# Minibinder variants against a rhodanese domain-containing protein

The target was a rhodanese domain-containing protein from leotiomyceta.

Target sequence: MAQPPAWHEAFPTPRSQSPKTVPRQELLQWLQGGQKPGVDFLLVDLRRTDHEGGTIKGSINLPAQTLYPSLPTLLNLCQSAGVRTVIWYCGSSKGRGTRACGWFQDLLEDRQISGITSAILVGGITGWARAGEEYTRLMEGYDAERWVDTK

Starting binder sequence: NEEEIEEEEEKELEKLKEKAKKIMDRYAGIALPQDYRDVLSAPNLDDLADLLFEALADLKHNTGAYARHLRRLLRRARRKARSFERRRQ

This is the structural model for those sequences.
């Protein structure tokens, strides 16, 4: 059976390829400090399935493989809600996360929007799930067994 | 140089995807169609590693040979991704 095309081939390559970053320690501080996902910032889990092993509380799941056409509407929602930062993550945030971040950054630039930040969560969900109890208690559906293969 | 690193990385990616294909073809009765498509469509080593992990997570109770083969491949994908990252620093 022939290999399928790369998941992103139907969509343009982002012009923006050096993403802004948010370290997990900073996101932890935002959550502990009372900033609310969906209100003060948007937290996007780019994985396709049921997030076996858990997701960060307050995330919305927008799979990277089908994200691109929805970006203009997502931007409109962020503007209407007053969201100032969109944080993208996947397993590591280096592949899907970086591409989604770049796509959104390109859209922000094309529409001359300067009040919204597009950034990746450094280390993704894997980094979060391995960082200790203070991080994992902020996950929904956390299952430690799913993370034993991360090393 | 950077171009040589990228070409070597692409060759490693295709090598690991071919191994993944052989494993998933051998265990076609267990491998989920969505995991097959996602893993084999990975455009780089970081996506490949993440998608292999997600395929393992979809196996709720499979501790057999299929899971062991995927774990070995996952560990290799992660090691190679880190190796190429270090070479760029």

All structures and binding outcomes described here were computed rather than measured.

## Binder helices 2 and 3 at target W7, R96 and R146

The first variant combined E14G and L51R, and predicted affinity fell sharply against the parent (the best design so far, here the starting one). Binder E14, in helix 1, had only grazed target Q3, while L51, in helix 3, lay against target R96. The variant could not be placed reliably on the target. An arginine beside R96 would probably be repelled, and glycine can weaken a helix, but the two effects were not separated.

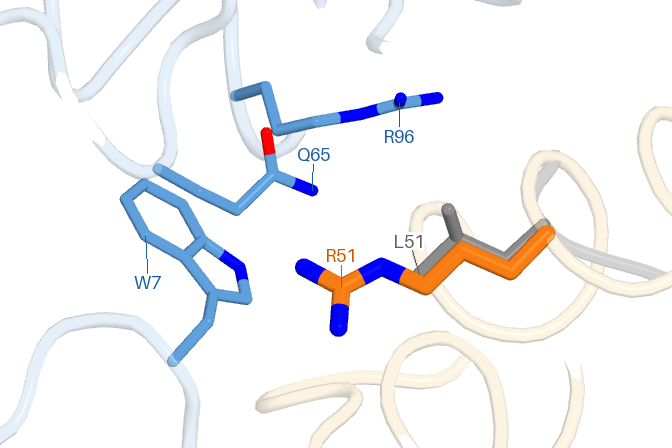
L51R laid onto the parent's pose near target W7, Q65 and R96, with the old side chain gray, the new one orange and target residues blue. Throughout, dashed lines are the polar contacts of just the one model drawn; some don't hold up in repeat predictions, and the text doesn't count them.

S41A, in helix 2, was predicted to impair binding. The serine had rested against target A6 and W7, and its backbone formed a hydrogen bond with the backbone of W7. Alanine could in principle keep that bond, which suggests that the hydroxyl itself mattered, although the modelled complex was too uncertain to show how.

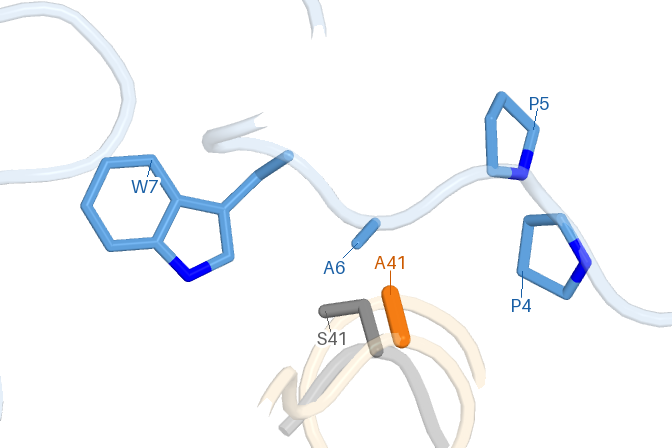
S41A beside target P4, P5, A6 and W7.

Predicted affinity also fell with R37F and A57Y together. Binder R37, in helix 2, had been at the fringe of target P4. A57, in helix 3, sat against target E52 and hydrogen-bonded through its backbone to target R146. No dependable pose emerged, and either new aromatic ring could have been responsible.

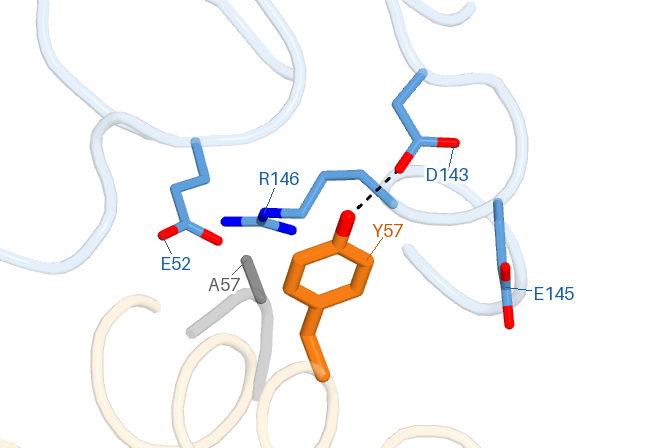
A57Y near target E52, D143, E145 and R146.

A57W alone was predicted to be harmful. Its contacts could not be established, but this time the loss belonged to position 57. A plausible reading is that alanine let helix 3 approach target E52 and R146 closely, and that a bulky indole interfered.

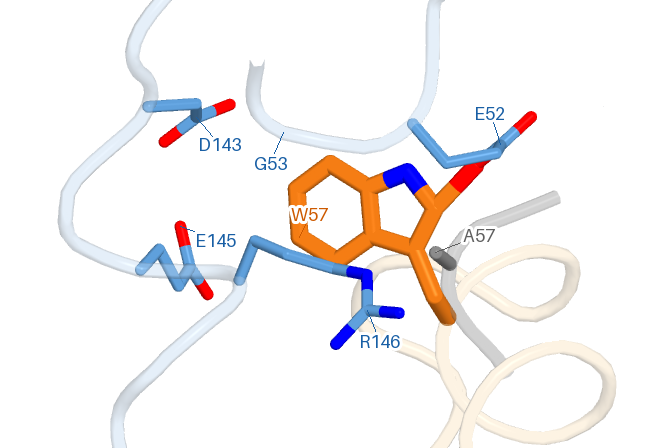
A57W with target E52, G53, D143, E145 and R146.

Pairing E14D with L51V lowered predicted affinity. Both edits shortened a side chain while keeping its character, and the binder's placement again became uncertain. Valine may have fallen short of target R96, and its branched β-carbon suits a helix less well than leucine does. E14 had little contact with target Q3, but aspartate is also a poorer helix former and may have contributed.

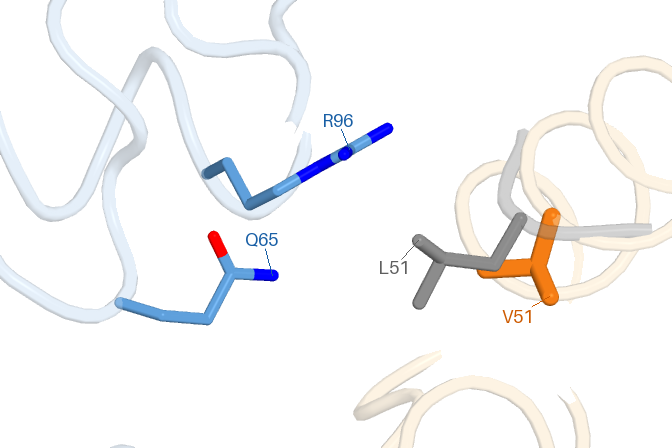
L51V next to target Q65 and R96.

## The target's C-terminal segment and the surface around R96

R75D, in binder helix 4, was predicted to weaken binding. The arginine had made only marginal contact with target D149, and the variant gave no trustworthy complex. Charges act beyond direct contact, so replacing a positive group with a negative one near D149 probably turned attraction into repulsion.

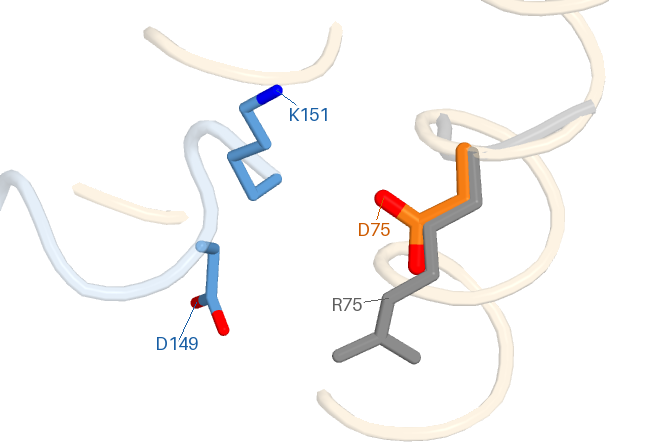
R75D laid onto the parent's pose near target D149 and K151.

With L51F, predicted affinity rose, and this variant became the parent. Leucine had contacted target R96, whereas phenylalanine reached both R96 and W7. The larger, flat side chain may have filled the space between them better. Elsewhere, binder R37 settled against target P4, while binder D47 lost its salt bridge to R96.

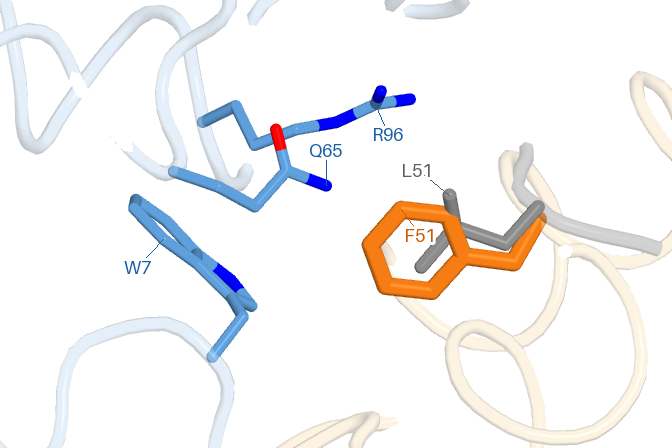
L51F among target W7, Q65 and R96.

F53M, in helix 3, was predicted to impair binding and was not kept. In the parent, F53 leaned on target W147; methionine touched both W147 and R146. Binder D47 and D50 gained salt bridges to target R96, and binder D46 met target S92. However, binder D50 lost a hydrogen bond to S92, and binder S41 no longer nestled against target W7. The added contacts evidently did not compensate, perhaps because a rigid aromatic ring suited W147 better than a flexible chain.

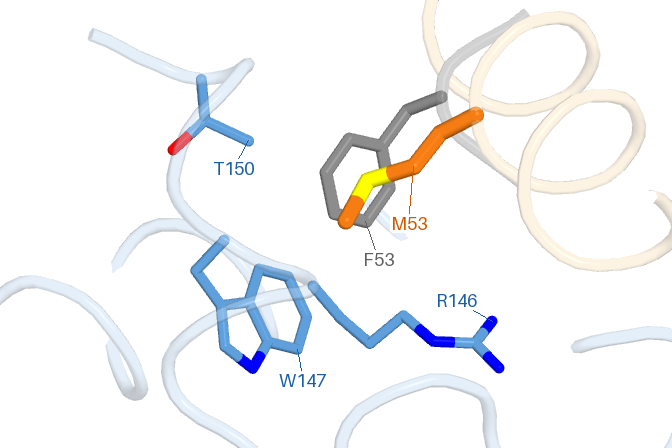
F53M beside target R146, W147 and T150.

Q34W together with D47F brought a large fall in predicted affinity. Binder Q34, in helix 2, had lain along target R48. D47, in helix 3, had touched target G95 and hydrogen-bonded to target W7 and the backbone of R96. The variant's binding position was unresolved. A phenylalanine side chain cannot make those hydrogen bonds, which offers one explanation, though the tryptophan may also have hurt.

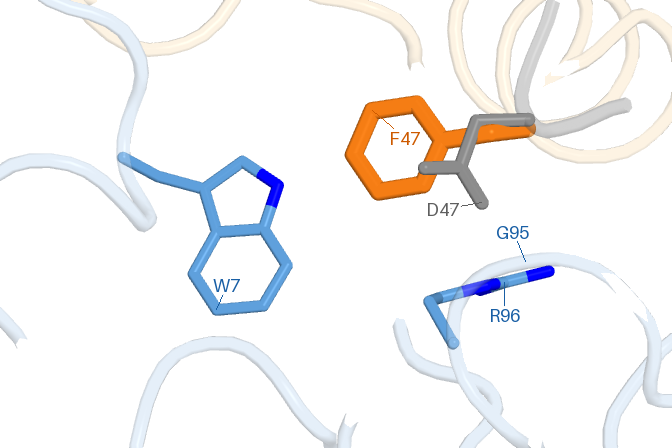
D47F near target W7, G95 and R96.

D47E was predicted to improve binding greatly, and it joined L51F in the new parent. Glutamate kept the contact with target G95 and the hydrogen bond to the R96 backbone. It gave up the hydrogen bond to target W7, but now lay against R96 and formed a salt bridge with it. The extra methylene probably let the acid engage the backbone and the charged side chain at once.

Helix 2 contacts shifted as well. Binder Y36 met target P4, binder R37 hydrogen-bonded to the backbone of target P5, and binder D38 to target Q65. Meanwhile, binder L40 left P4, and binder S41 and F51 lost their packing against W7.

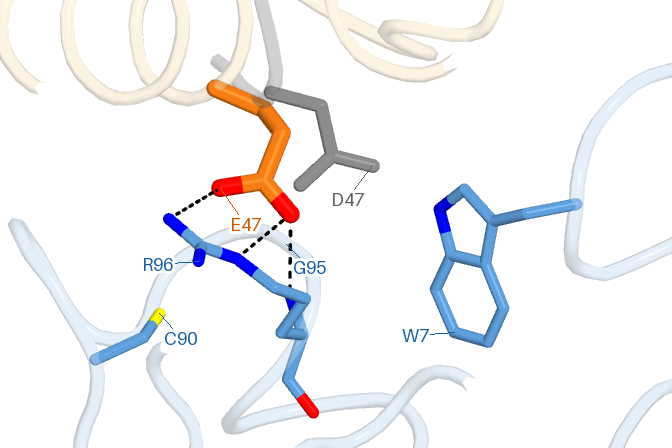
D47E with target W7, C90, G95 and R96.

## Binder contacts with target T150, R48 and S92

The combination of A57Y and R78W was predicted to be very harmful. Binder A57 had only skimmed target E52 and R146 in this parent, and tyrosine made fuller contact with both. In helix 4, R78 had touched target T150 and hydrogen-bonded to the backbone of D149. Tryptophan contacted target T126 and T150 and bonded to the T150 backbone instead. Binder E54 gained a salt bridge to target R48, while binder R37 lost its bond to target P5. Bulk at position 57 or the loss of positive charge near D149 may have outweighed the added packing.

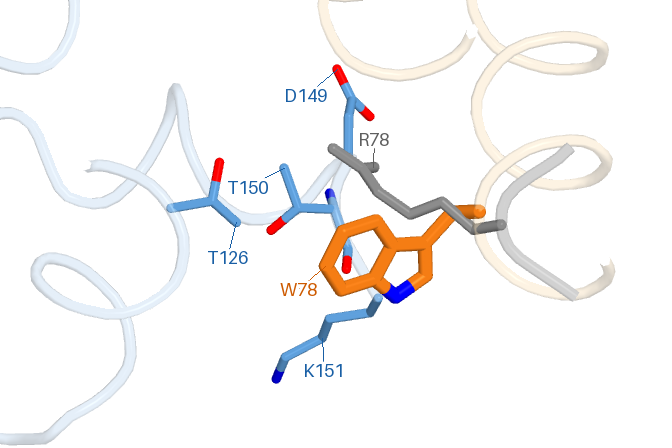
R78W beside target T126, D149, T150 and K151.

Predicted affinity dropped steeply with Q34R. Both side chains rested against target R48, but with arginine, binder D35 lost its salt bridge to R48 and the positive binder R37 ended up close to it. Binder Y36 and R37 also lost their respective contacts with target P4 and P5, although binder L40 regained P4 and binder S41 made a backbone hydrogen bond with target W7. Extra positive charge probably disturbed a stretch of helix 2 that held R48 with acidic residues.

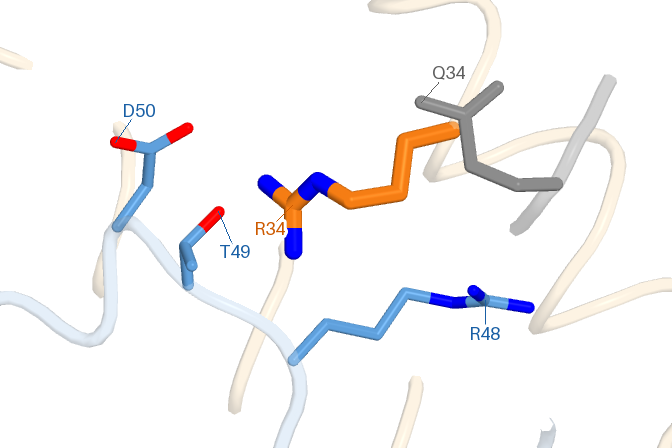
Q34R near target R48, T49 and D50.

D50N, in binder helix 3, was predicted to impair binding severely. The aspartate had fitted against target G91 and S92, hydrogen-bonding to both the backbone and the side chain of S92. With asparagine, no convincing binding mode was found. Because the two residues are almost the same size, the site appeared to need the carboxylate, for its charge, its ability to accept hydrogen bonds, or both.

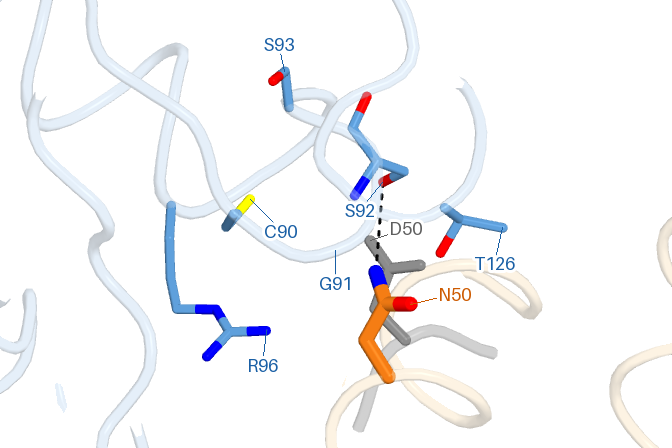
Binder D50N beside target G91, S92, S93 and R96.

When Q34R was combined with L40M, predicted affinity fell. Binder R34 lay against target R48, bringing like charges together, and binder D58 lost its salt bridge to R48. In helix 2, M40 contacted target Q3 just as leucine had. The loss was smaller than with Q34R alone on the same parent, hinting that methionine offset some of the damage, but the variant was not kept.

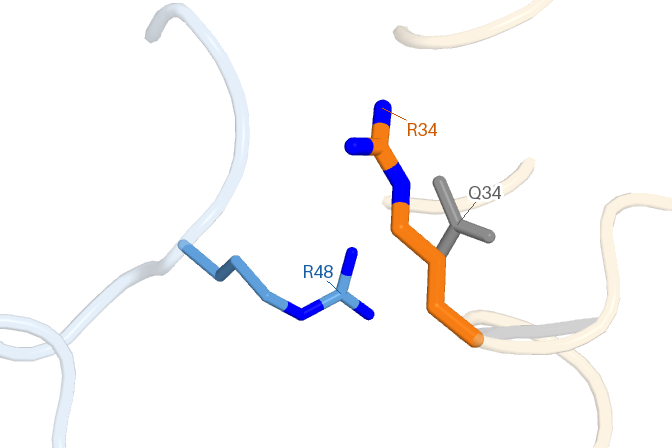
Q34R next to target R48.

## Target K94, R96 and the N-terminal segment

E85Q, in helix 4, was predicted to be harmless but brought no clear gain, so the parent stayed. Glutamate had formed a salt bridge with target K94, which glutamine scarcely reached. Binder A57 gained contact with target E52, and binder D58 came near the like-charged target D50. Binder K60 lost its salt bridge to that aspartate, and binder R37 its hydrogen bond to target P5. The bridge from position 85 seemed dispensable, as solvent-exposed ion pairs often are.

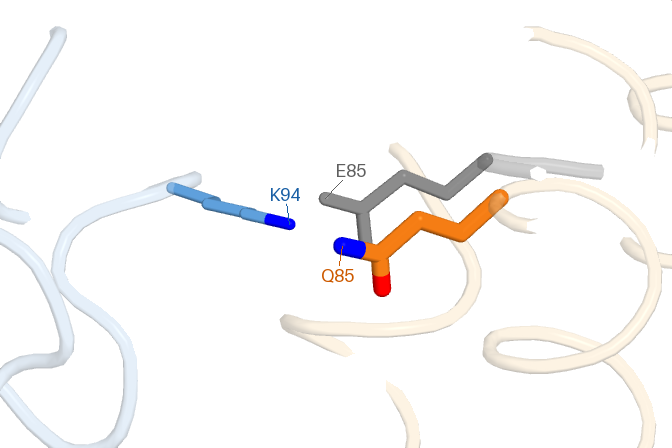
E85Q beside target K94.

L40M with F51L was predicted to be helpful, and both edits were carried forward, restoring the original leucine at position 51. The edited residues kept their partners, target Q3 for position 40 and target R96 for position 51. Binder Y36 gained contact with Q3, and binder S41 settled against target W7 and hydrogen-bonded to its backbone. The salt bridge from binder K60 to target D50 was lost.

A closer fit to the target's N-terminal segment may explain the gain. Phenylalanine had stopped contacting W7 once E47 was present, so its earlier advantage may have lapsed. Neither edit was tested alone on this parent, and the credit went to the pair.

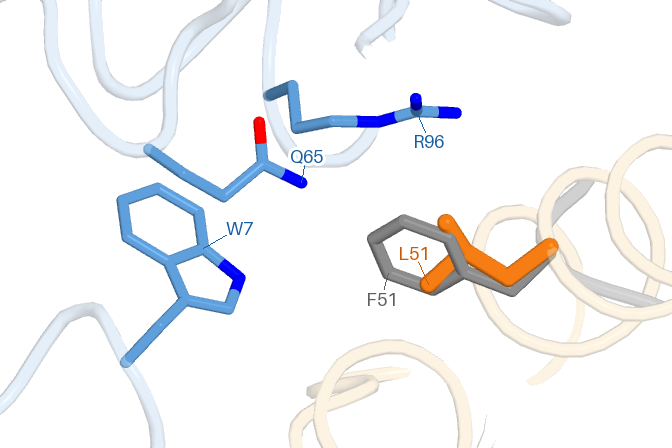
F51L among target W7, Q65 and R96.

## The binder's loops

K60Y, in the loop after helix 3, was predicted to impair binding strongly. Neither the lysine in this parent nor the tyrosine held a consistent contact with the target, so the contacts did not explain the result. An effect on the loop's shape, or a loss of longer-range attraction to target D50, remained possible.

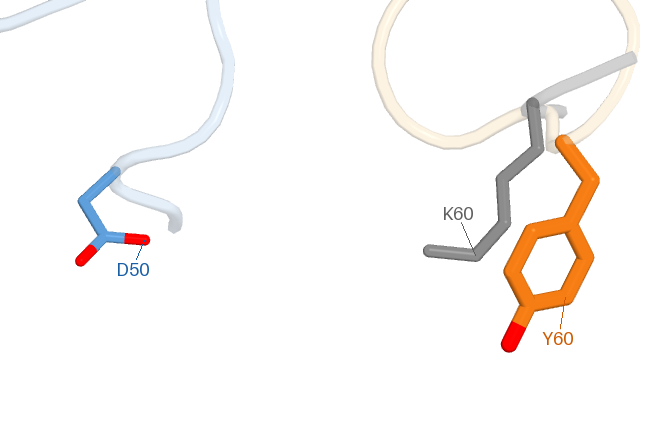
K60Y near target D50.

A28Y, in the loop between helices 1 and 2, left predicted affinity essentially unchanged and was not adopted. Alanine had just brushed target M1, and tyrosine found no lasting partner. The position probably lay far enough from the interface to tolerate the ring.

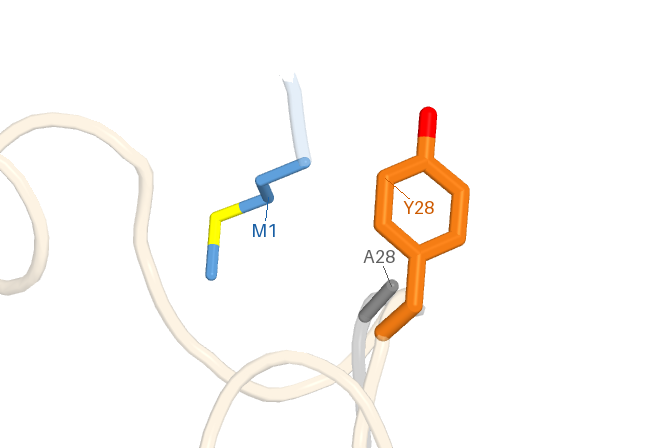
A28Y near target M1.

## The whole interface

The best design overall came from the L40M and F51L variant. It differed from the start only by L40M and D47E, its modelled interface was confident, and its predicted binding was far better.

Final binder sequence: NEEEIEEEEEKELEKLKEKAKKIMDRYAGIALPQDYRDVMSAPNLDELADLLFEALADLKHNTGAYARHLRRLLRRARRKARSFERRRQ

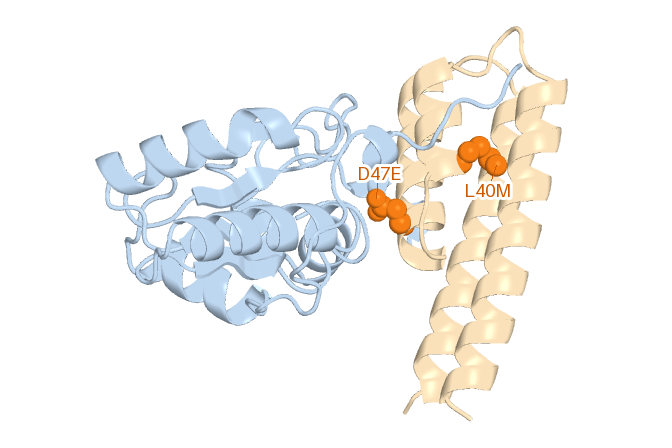
The final complex, with the target pale blue, the binder pale orange and the side chains changed by L40M and D47E as orange spheres.

The predictions favored an acidic helix 3 facing the target's G91–R96 segment. The clearest preferences were for glutamate at binder position 47, reaching both the backbone and side chain of R96, and aspartate at 50, bonding to S92. Binder E54 also paired with R96 but was never edited. Around these acids, the predictions favored phenylalanine at 53 against target W147, a small residue at 57, and leucine or phenylalanine at 51, depending on the rest of the design.

On helix 2, the favored arrangement had serine at 41 against target W7, methionine at 40 beside target Q3 (with leucine at 51), and neutral glutamine at 34 alongside the acidic D35 and D38 at target R48. On helix 4, it kept arginines near target D149 and T150, while the charge at 85 was optional.

The predictions argued against positive charge beside target R48, negative charge facing target D149, a neutral amide at binder position 50, bulky rings at 57 and tyrosine in place of K60. Paired edits also cast doubt on arginine at 51, phenylalanine at 47 and tryptophan at 78. Added contacts alone were a poor guide to predicted affinity, and the largest gain came from lengthening a side chain that already had a suitable charge.